# Minibinder variants against a thioesterase superfamily protein

The target is a thioesterase superfamily protein.

Target sequence: MARPQLQPREDREVFVVPLDVRPEHIDENNHVNNVVYVGWLQDVGTAHWNARFDDETRARWSWIALRHEIDYLRAIEPGATGVVARTWVGDPQGPRFNRYVRIEDAEGRLCAQGLSEWCLVDAQTLRPARIPAEMLGPFTA

Starting binder sequence: GLPPEIVLFALEKGQGRFDLPREFLENASEEEFDDAYQNIMKLYKKARKEFKKLTTPEEKAQAAKDLAEKLAKQ

In silico complex, binder last:
């Protein structure tokens, strides 16, 4: 049974990150290894966070992934160019924040999609912390 | 639950890795979530202390398998 493709919310910024397909990403089946996609989901979330929050905020907080769900829909070939990730966030729930990612080829075809649940951690206490209300603003459209 | 090879990677890197069930994440209170988080991090902390003493790949793989089983019971 086909899973619906993820679509951005109108009230959320869609952040776009070019992805670099490197030779070390290619597995023995001559395609991008599935573990690389997990890394991309994490990298893209980090890139969005880094682009919208200053050094002081990023030193105060860290994020730990609680769960990733990934659909692998179209293999990415060696040497592919123009691969991009499009990412946006859902609604905060206490310390938890869902992130969605679409990974598309140069033609805009959906290659993979991910749902990740992240936990905000206070860097000083090393405990989950409720997401501050003001943290949502920079992720909105 | 997490595959033992993912748990091995987490132990080698000194990190915690989570794979909490979707139903738990959807239904847990903030207190229930915090308790689960802390219990999992305590399991990693204890396992990492013993893991640092291990010298063979076979010992390390068994330690990861043992921890993966404990994590699945949380």
């Amino acid at each position: 049974m086909a899973r619906p493709q993820l679509q951005p919310r109108e009230d959320r910024e869609v952040f776009v990150v070019p992805l670099d397909v490197r030779p070390e990403h290619i597995d023995e089946n001559n395609h991008v290894n599935n573990v690389v996609y997990v890394g991309w989901l994490q990298d893209v979330g980090t890139a969005h966070w880094n682009a919208r929050f200053d050094d002081e905020t990023r030193a105060r907080w860290s994020w730990i992934a609680l769960r990733h769900e990934i659909d692998y829909l179209r293999a990415i070939e060696p040497g592919a160019t123009g691969v991009v990730a499009r990412t946006w966030v859902g609604d905060p729930q206490g310390p938890r924040f869902n992130r969605y990612v679409r990974i598309e080829d140069a033609e805009g075809r959906l290659c993979a999609q991910g749902l990740s649940e992240w936990c905000l951690v206070d860097a000083q206490t090393l405990r989950p912390a409720r997401i501050p209300a003001e943290m949502l603003g920079p992720f909105t459209a | 639950g997490l595959p033992p090879e993912i748990v091995l990677f987490a132990l080698e890197k000194g990190q915690g890795r989570f794979d909490l069930p979707r139903e738990f994440l959807e239904n847990a209170s903030e207190e229930e979530f915090d308790d689960a988080y802390q219990n999992i991090m305590k399991l990693y902390k204890k396992a990492r202390k013993e893991f640092k003493k291990l010298t063979t790949p076979e010992e390390k793989a068994q330690a990861a398998k043992d921890l993966a089983e404990k994590l699945a019971k949380q």

All structures and binding effects described here are computed predictions, not measurements.

## 1. Asp19Ala + Phe33Glu

Binder loop residue Asp19 forms a salt bridge with target Arg67, while Phe33, in helix 3, rests against target Leu66, Pro95, Arg96, Cys119 and Pro128. The variant ranks worse than the starting binder, which remains the parent sequence. No reliable binding pose emerges, plausibly because a charge enters a largely nonpolar patch just as a salt bridge is removed.

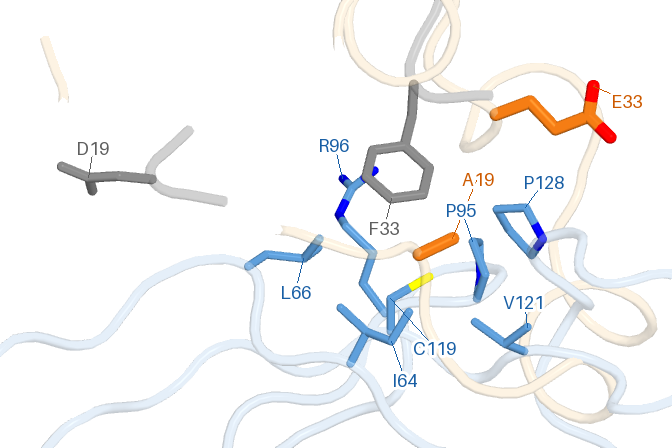
Phe33Glu + Asp19Ala overlaid on the parent pose near target Leu66, Cys119 and Pro128, with old side chains gray, new ones orange and target residues blue. Here and below, any dashes link polar atoms that lie close in one sampled model; some don't hold up in repeat predictions, and the text doesn't count them.

## 2. Glu30Leu + Asp34Ala

In binder helix 3, Glu30 pairs with target Arg130 and Asp34 with target Arg127. Replacing both is a predicted loss. The binder cannot be placed with confidence, perhaps because neither new side chain can pair with an arginine.

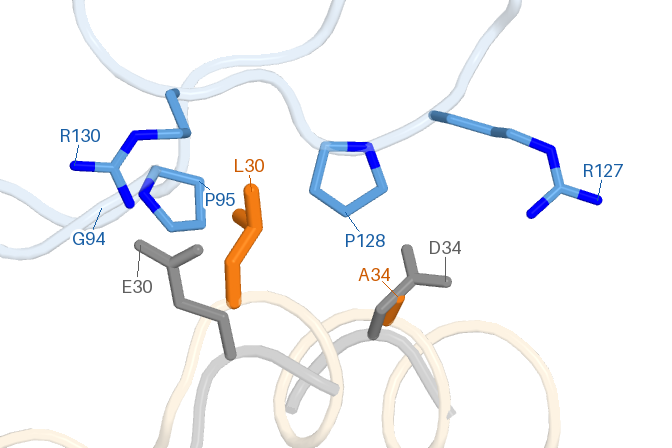
Glu30Leu + Asp34Ala overlaid on the parent pose near target Arg127, Pro128 and Arg130.

## 3. Phe18Leu + Arg22Phe

Binder loop residue Phe18 touches target Ile64 and Leu66. Arg22, in helix 2, pairs with target Glu69 but lies near the like charges of target Arg3 and Arg67. The substitutions are predicted to be harmful. The pose is uncertain, and any relief from charge repulsion apparently fails to offset what is lost.

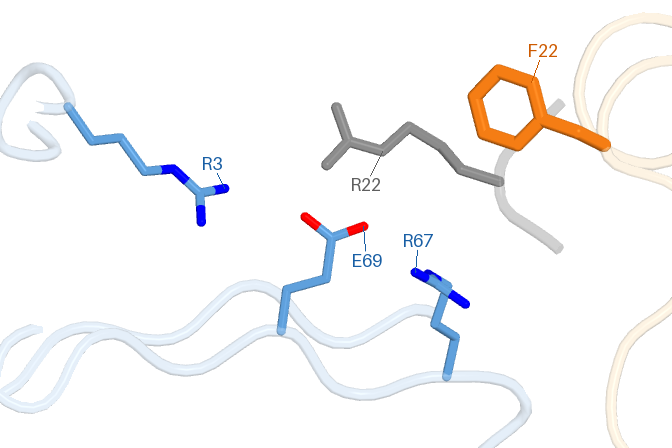
Arg22Phe overlaid on the parent pose near target Arg3, Arg67 and Glu69.

## 4. Leu25His + Gln38Trp

Leu25, in binder helix 2, contacts target Leu66, Arg67 and Glu117, and its backbone hydrogen-bonds to target Arg96. Gln38, in helix 3, only grazes target Arg127 and Pro128. This variant ranks worse and has no dependable pose. Polar histidine may suit the site poorly, or tryptophan may be too bulky.

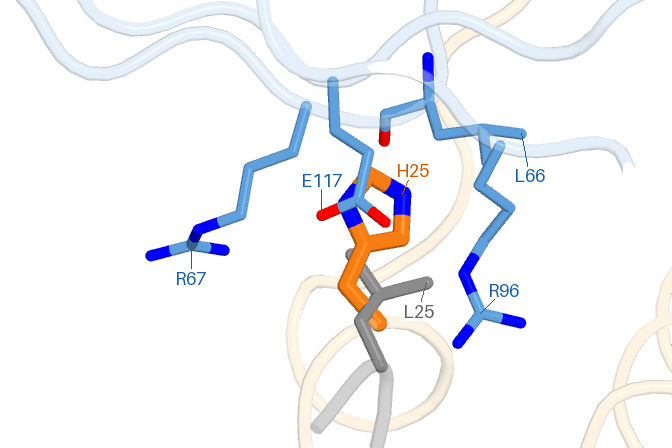
Leu25His overlaid on the parent pose near target Leu66, Arg96 and Glu117.

## 5. Arg17Asn + Arg22Tyr

Binder loop residue Arg17 has no consistent partner, whereas binder Arg22 lies against target Arg67 and pairs with target Glu69. The result is a predicted loss. Removing that salt bridge may contribute, but the modelled complex is too uncertain to tell.

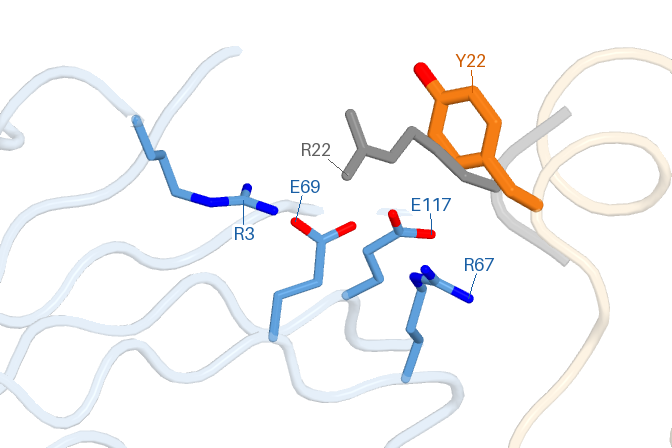
Arg22Tyr beside target Arg3, Arg67, Glu69 and Glu117.

## 6. Phe18Met + Phe33Ile

Both binder phenylalanines touch target Leu66, with Phe18 also reaching target Ile64 and Phe33 the patch around target Cys119. The pair is predicted to destabilize the complex. No clear pose results; smaller, branched isoleucine may cover that patch less well than a flat ring.

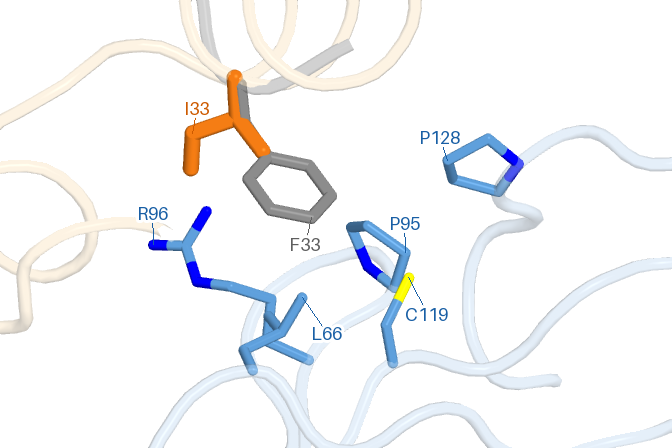
Phe33Ile overlaid on the parent pose near target Leu66, Cys119 and Pro128.

## 7. Phe18Ala + Leu25Ile

Binder Phe18 and Leu25 share target Leu66 as a packing partner. The variant ranks worse, so the parent sequence is unchanged. Without a trustworthy pose, contacts cannot show whether the shortened loop side chain or the β-branched residue in helix 2 is responsible.

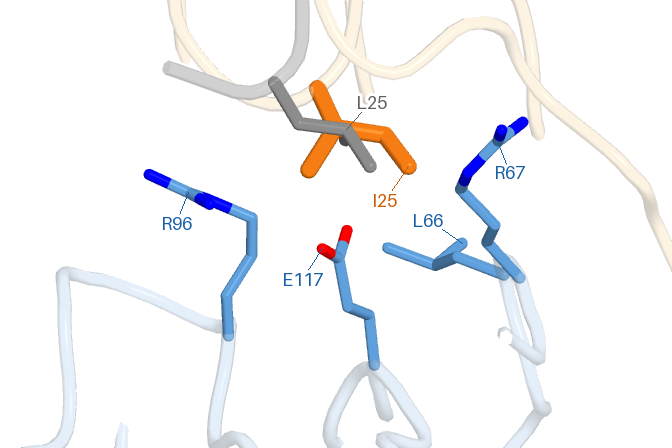
Leu25Ile beside target Leu66, Arg67, Arg96 and Glu117.

## 8. Phe9Met + Phe18Ala

Phe9, in binder helix 1, makes no lasting contact, while binder Phe18 lies on target Ile64 and Leu66. This combination is a predicted gain and becomes the parent sequence.

Ala18 still touches target Leu66 and adds a backbone-to-backbone hydrogen bond with target Ala65. Binder Ile6 now meets target Val35 and Val38, and binder Arg17 hydrogen-bonds to target Gln42. A smaller side chain may let the loop approach the target strand. Since Phe18Ala also appears in variant 7, the accompanying substitution evidently matters.

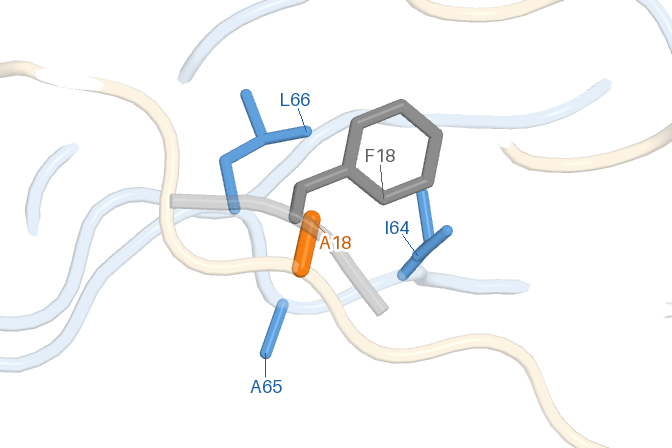
Phe18Ala beside target Ile64, Ala65 and Leu66.

## 9. Ile6Ala + Phe33Glu

Ile6, in binder helix 1, sits against target Val35 and Val38, and binder Phe33 covers the patch around target Leu66 and Cys119. The predicted loss is large. No convincing pose remains, probably because two hydrophobic contact sites are weakened together.

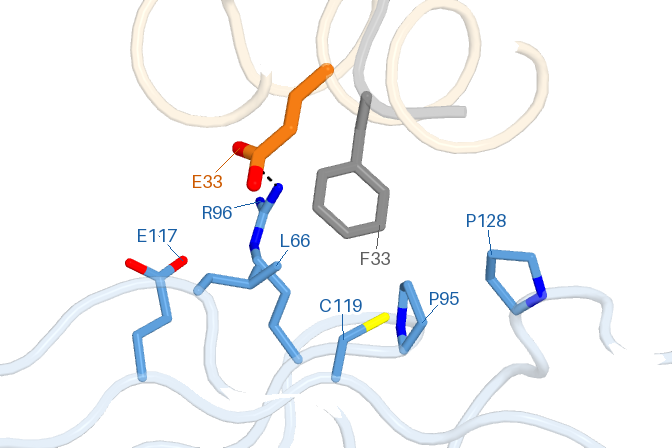
Phe33Glu beside target Leu66, Arg96, Cys119 and Pro128.

## 10. Gly16Tyr + Asp34Ala

Binder loop residue Gly16 merely brushes target Ile64 and Ala65, while binder Asp34 pairs with target Arg127. The variant ranks far better, and both substitutions are carried forward.

Tyr16 lies against target Ile64 and forms a main-chain hydrogen bond with target Ala65. Ala34 trades the salt bridge for contact with target Pro128. Binder Gln15 gains contact with target Gln42 and hydrogen bonds to target Asp43 and Thr46, although binder Arg17 leaves target Gln42 and binder Ala18 leaves target Leu66. Tyrosine plausibly anchors a loop that glycine leaves flexible, but this pair alone cannot assign the credit.

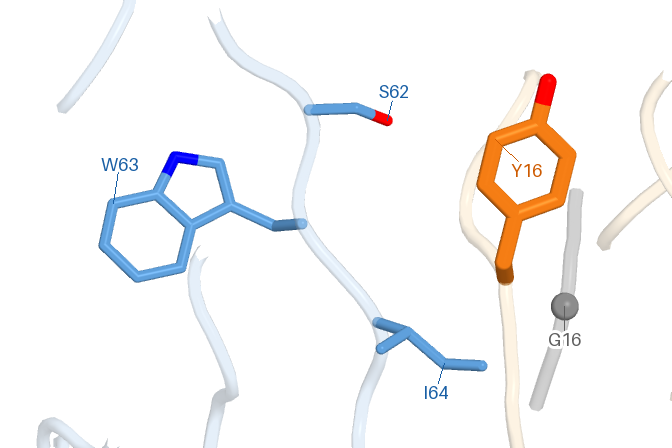
Gly16Tyr beside target Ser62, Trp63 and Ile64.

## 11. Tyr16Ser

Binder Tyr16 covers target Ile64 and bonds to the backbone of target Ala65. Serine is predicted to destabilize the complex severely, leaving no reliable pose. It could make the same backbone bond, so the aromatic side chain is probably what holds the loop in place.

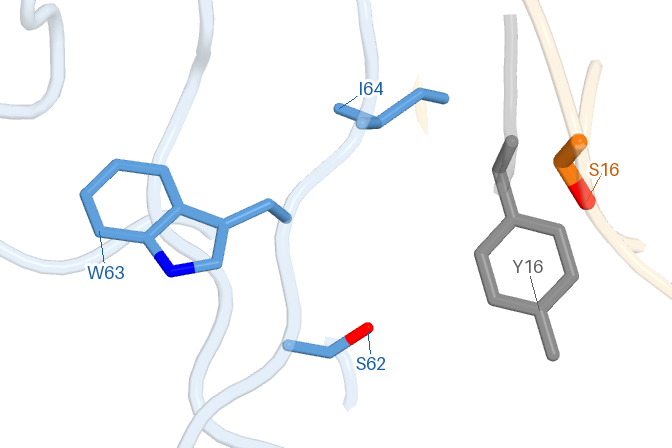
Tyr16Ser beside target Ser62, Trp63 and Ile64.

## 12. Tyr37Val

Tyr37, in binder helix 3, contacts target Leu66 and Pro128. Valine is predicted to be helpful and joins the parent sequence. It keeps the Pro128 contact, while binder Ala18 regains target Leu66, binder Ile40 reaches target Ile64 and binder Phe33 loses target Pro95. The smaller side chain may let its neighbors settle closer to the target strand.

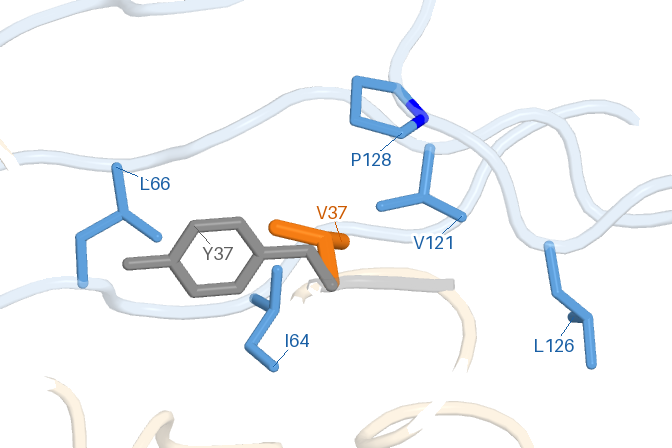
Tyr37Val beside target Ile64, Leu66 and Pro128.

## 13. Arg22Glu

In the current parent sequence, binder Arg22 has no persistent target contact. Reversing its charge is predicted to be harmless but brings no gain, so arginine stays. Glutamate also finds no steady partner, which likely explains the tolerance.

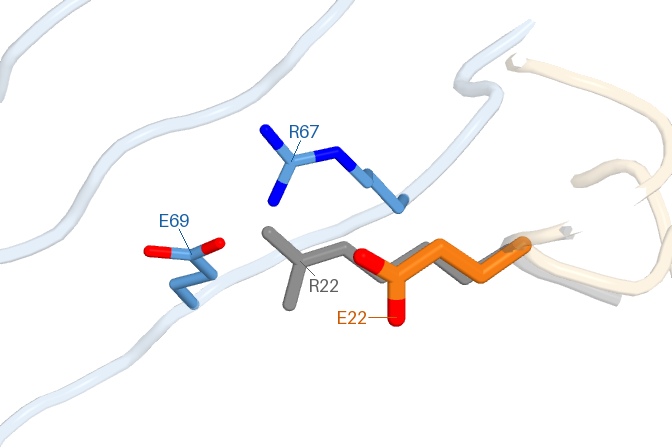
Arg22Glu with target Arg67 and Glu69.

## 14. Ala18Gly

Binder Ala18 touches target Ile64 and Leu66 and bonds to the backbone of target Ala65. The variant ranks about the same and is not adopted. Glycine keeps the backbone bond but loses the packing, and binder Gln15 loses its bond to target Thr46. New contacts, from binder Arg22 to target Glu69 and binder Leu25 to target Arg67, may compensate.

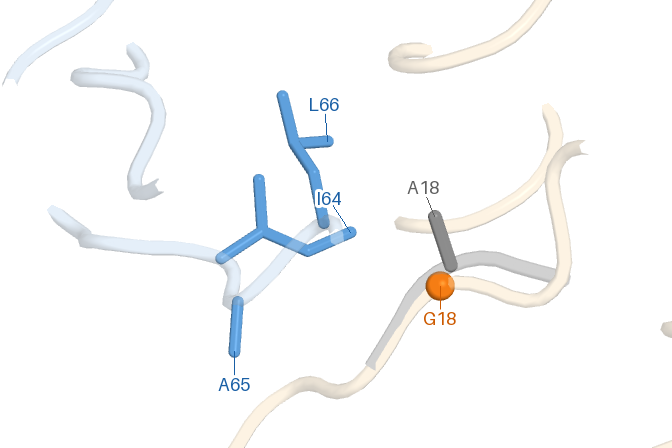
Ala18Gly beside target Ile64, Ala65 and Leu66.

## 15. Arg22Lys

Binder Arg22, still without a regular partner, gives way to another positive residue. Predicted binding is essentially unchanged, and the parent sequence stands. Lysine is equally unengaged, suggesting that this position contributes little in the current pose.

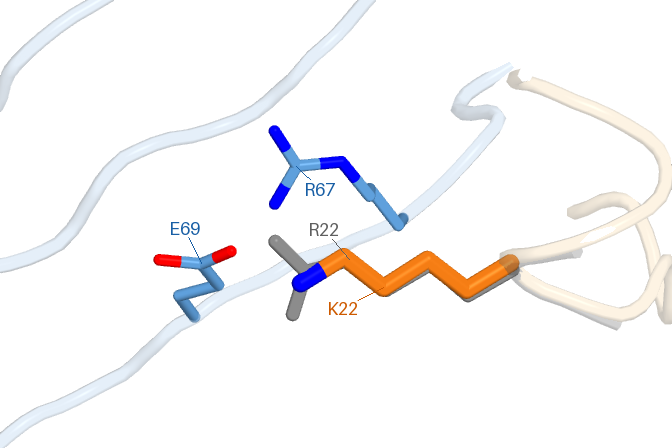
Arg22Lys with target Arg67 and Glu69.

## 16. Ala34Val + Gln38Asp

Binder Ala34 touches target Pro128. Binder Gln38 lies along target Leu126 and Arg127, hydrogen-bonding to that arginine and to the backbone of target Thr125. The pair is predicted to be harmful and is dropped.

Val34 keeps its contact, but Asp38 makes only a salt bridge with target Arg127. Binder Met9 loses target Gly39 and binder Gln15 loses its bonds to target Asp43 and Thr46, although binder Arg17 and Asp19 gain contacts. Aspartate is shorter than glutamine and cannot donate a side-chain hydrogen bond, which may explain the loss, though valine could share the blame.

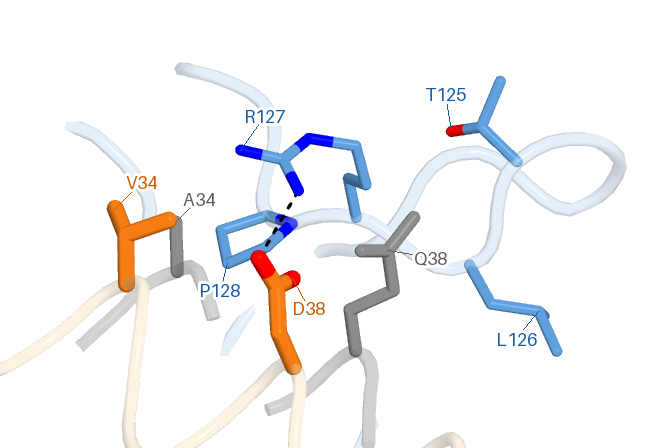
Gln38Asp + Ala34Val beside target Thr125, Leu126, Arg127 and Pro128.

## 17. Leu25Tyr + Gln38Tyr

Binder Leu25 contacts target Leu66 and Arg96, while binder Gln38 engages target Thr125, Leu126 and Arg127. The ranking hardly moves, and the parent sequence is kept.

Tyr25 retains target Leu66 and hydrogen-bonds to target Glu117, and binder Arg22 gains salt bridges with target Glu69 and Glu117. Tyr38 preserves the packing but not the hydrogen bonds, and binder Phe33 loses target Arg96. These changes may roughly cancel.

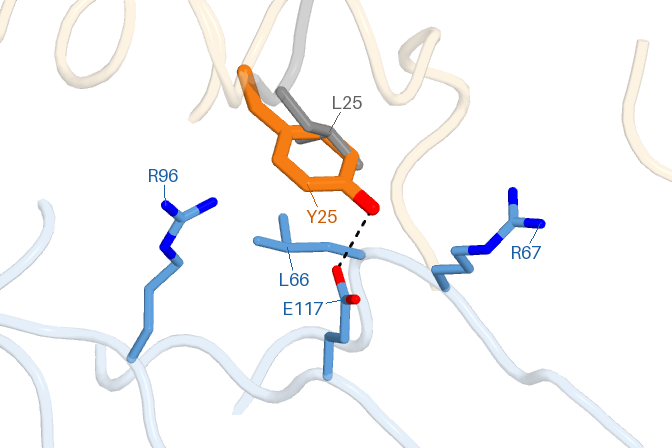
Leu25Tyr beside target Leu66, Arg67, Arg96 and Glu117.

## Final design

Variant 12 is the best overall and ranks far better than the start, carrying Phe9Met + Gly16Tyr + Phe18Ala + Asp34Ala + Tyr37Val.

Final binder sequence: GLPPEIVLMALEKGQYRADLPREFLENASEEEFADAVQNIMKLYKKARKEFKKLTTPEEKAQAAKDLAEKLAKQ

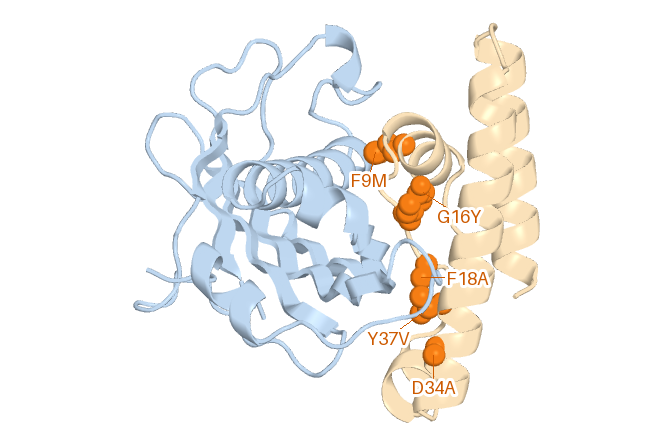
The final complex, with the target pale blue, the binder pale orange and side chains that differ from the start as orange spheres.

## What the predictions favor

The confidently modelled interface centers on target strand residues Ile64, Ala65 and Leu66. The predictions favor a binder loop that bonds to this backbone, with an aromatic residue at position 16 and a small one at 18. Binder Leu25, Phe33, Ala34, Val37, Ile40 and Met41 form a nonpolar face over that strand and target Cys119, Val121, Leu126 and Pro128. At binder position 37, compact valine is preferred to tyrosine.

On the target helix, binder Ile6 and Met9 supply hydrophobic contact around Val35, while binder Lys13 and Gln15 offer polar partners for target Asp43. At the other edge, binder Asp35 and Gln38 engage target Arg127. Binder position 22 tolerates either charge in this pose.

The clearest change to avoid is replacing binder Tyr16 with a small polar residue. Paired substitutions also argue, less directly, against glutamate or isoleucine at binder position 33, alanine at 6 and aspartate at 38.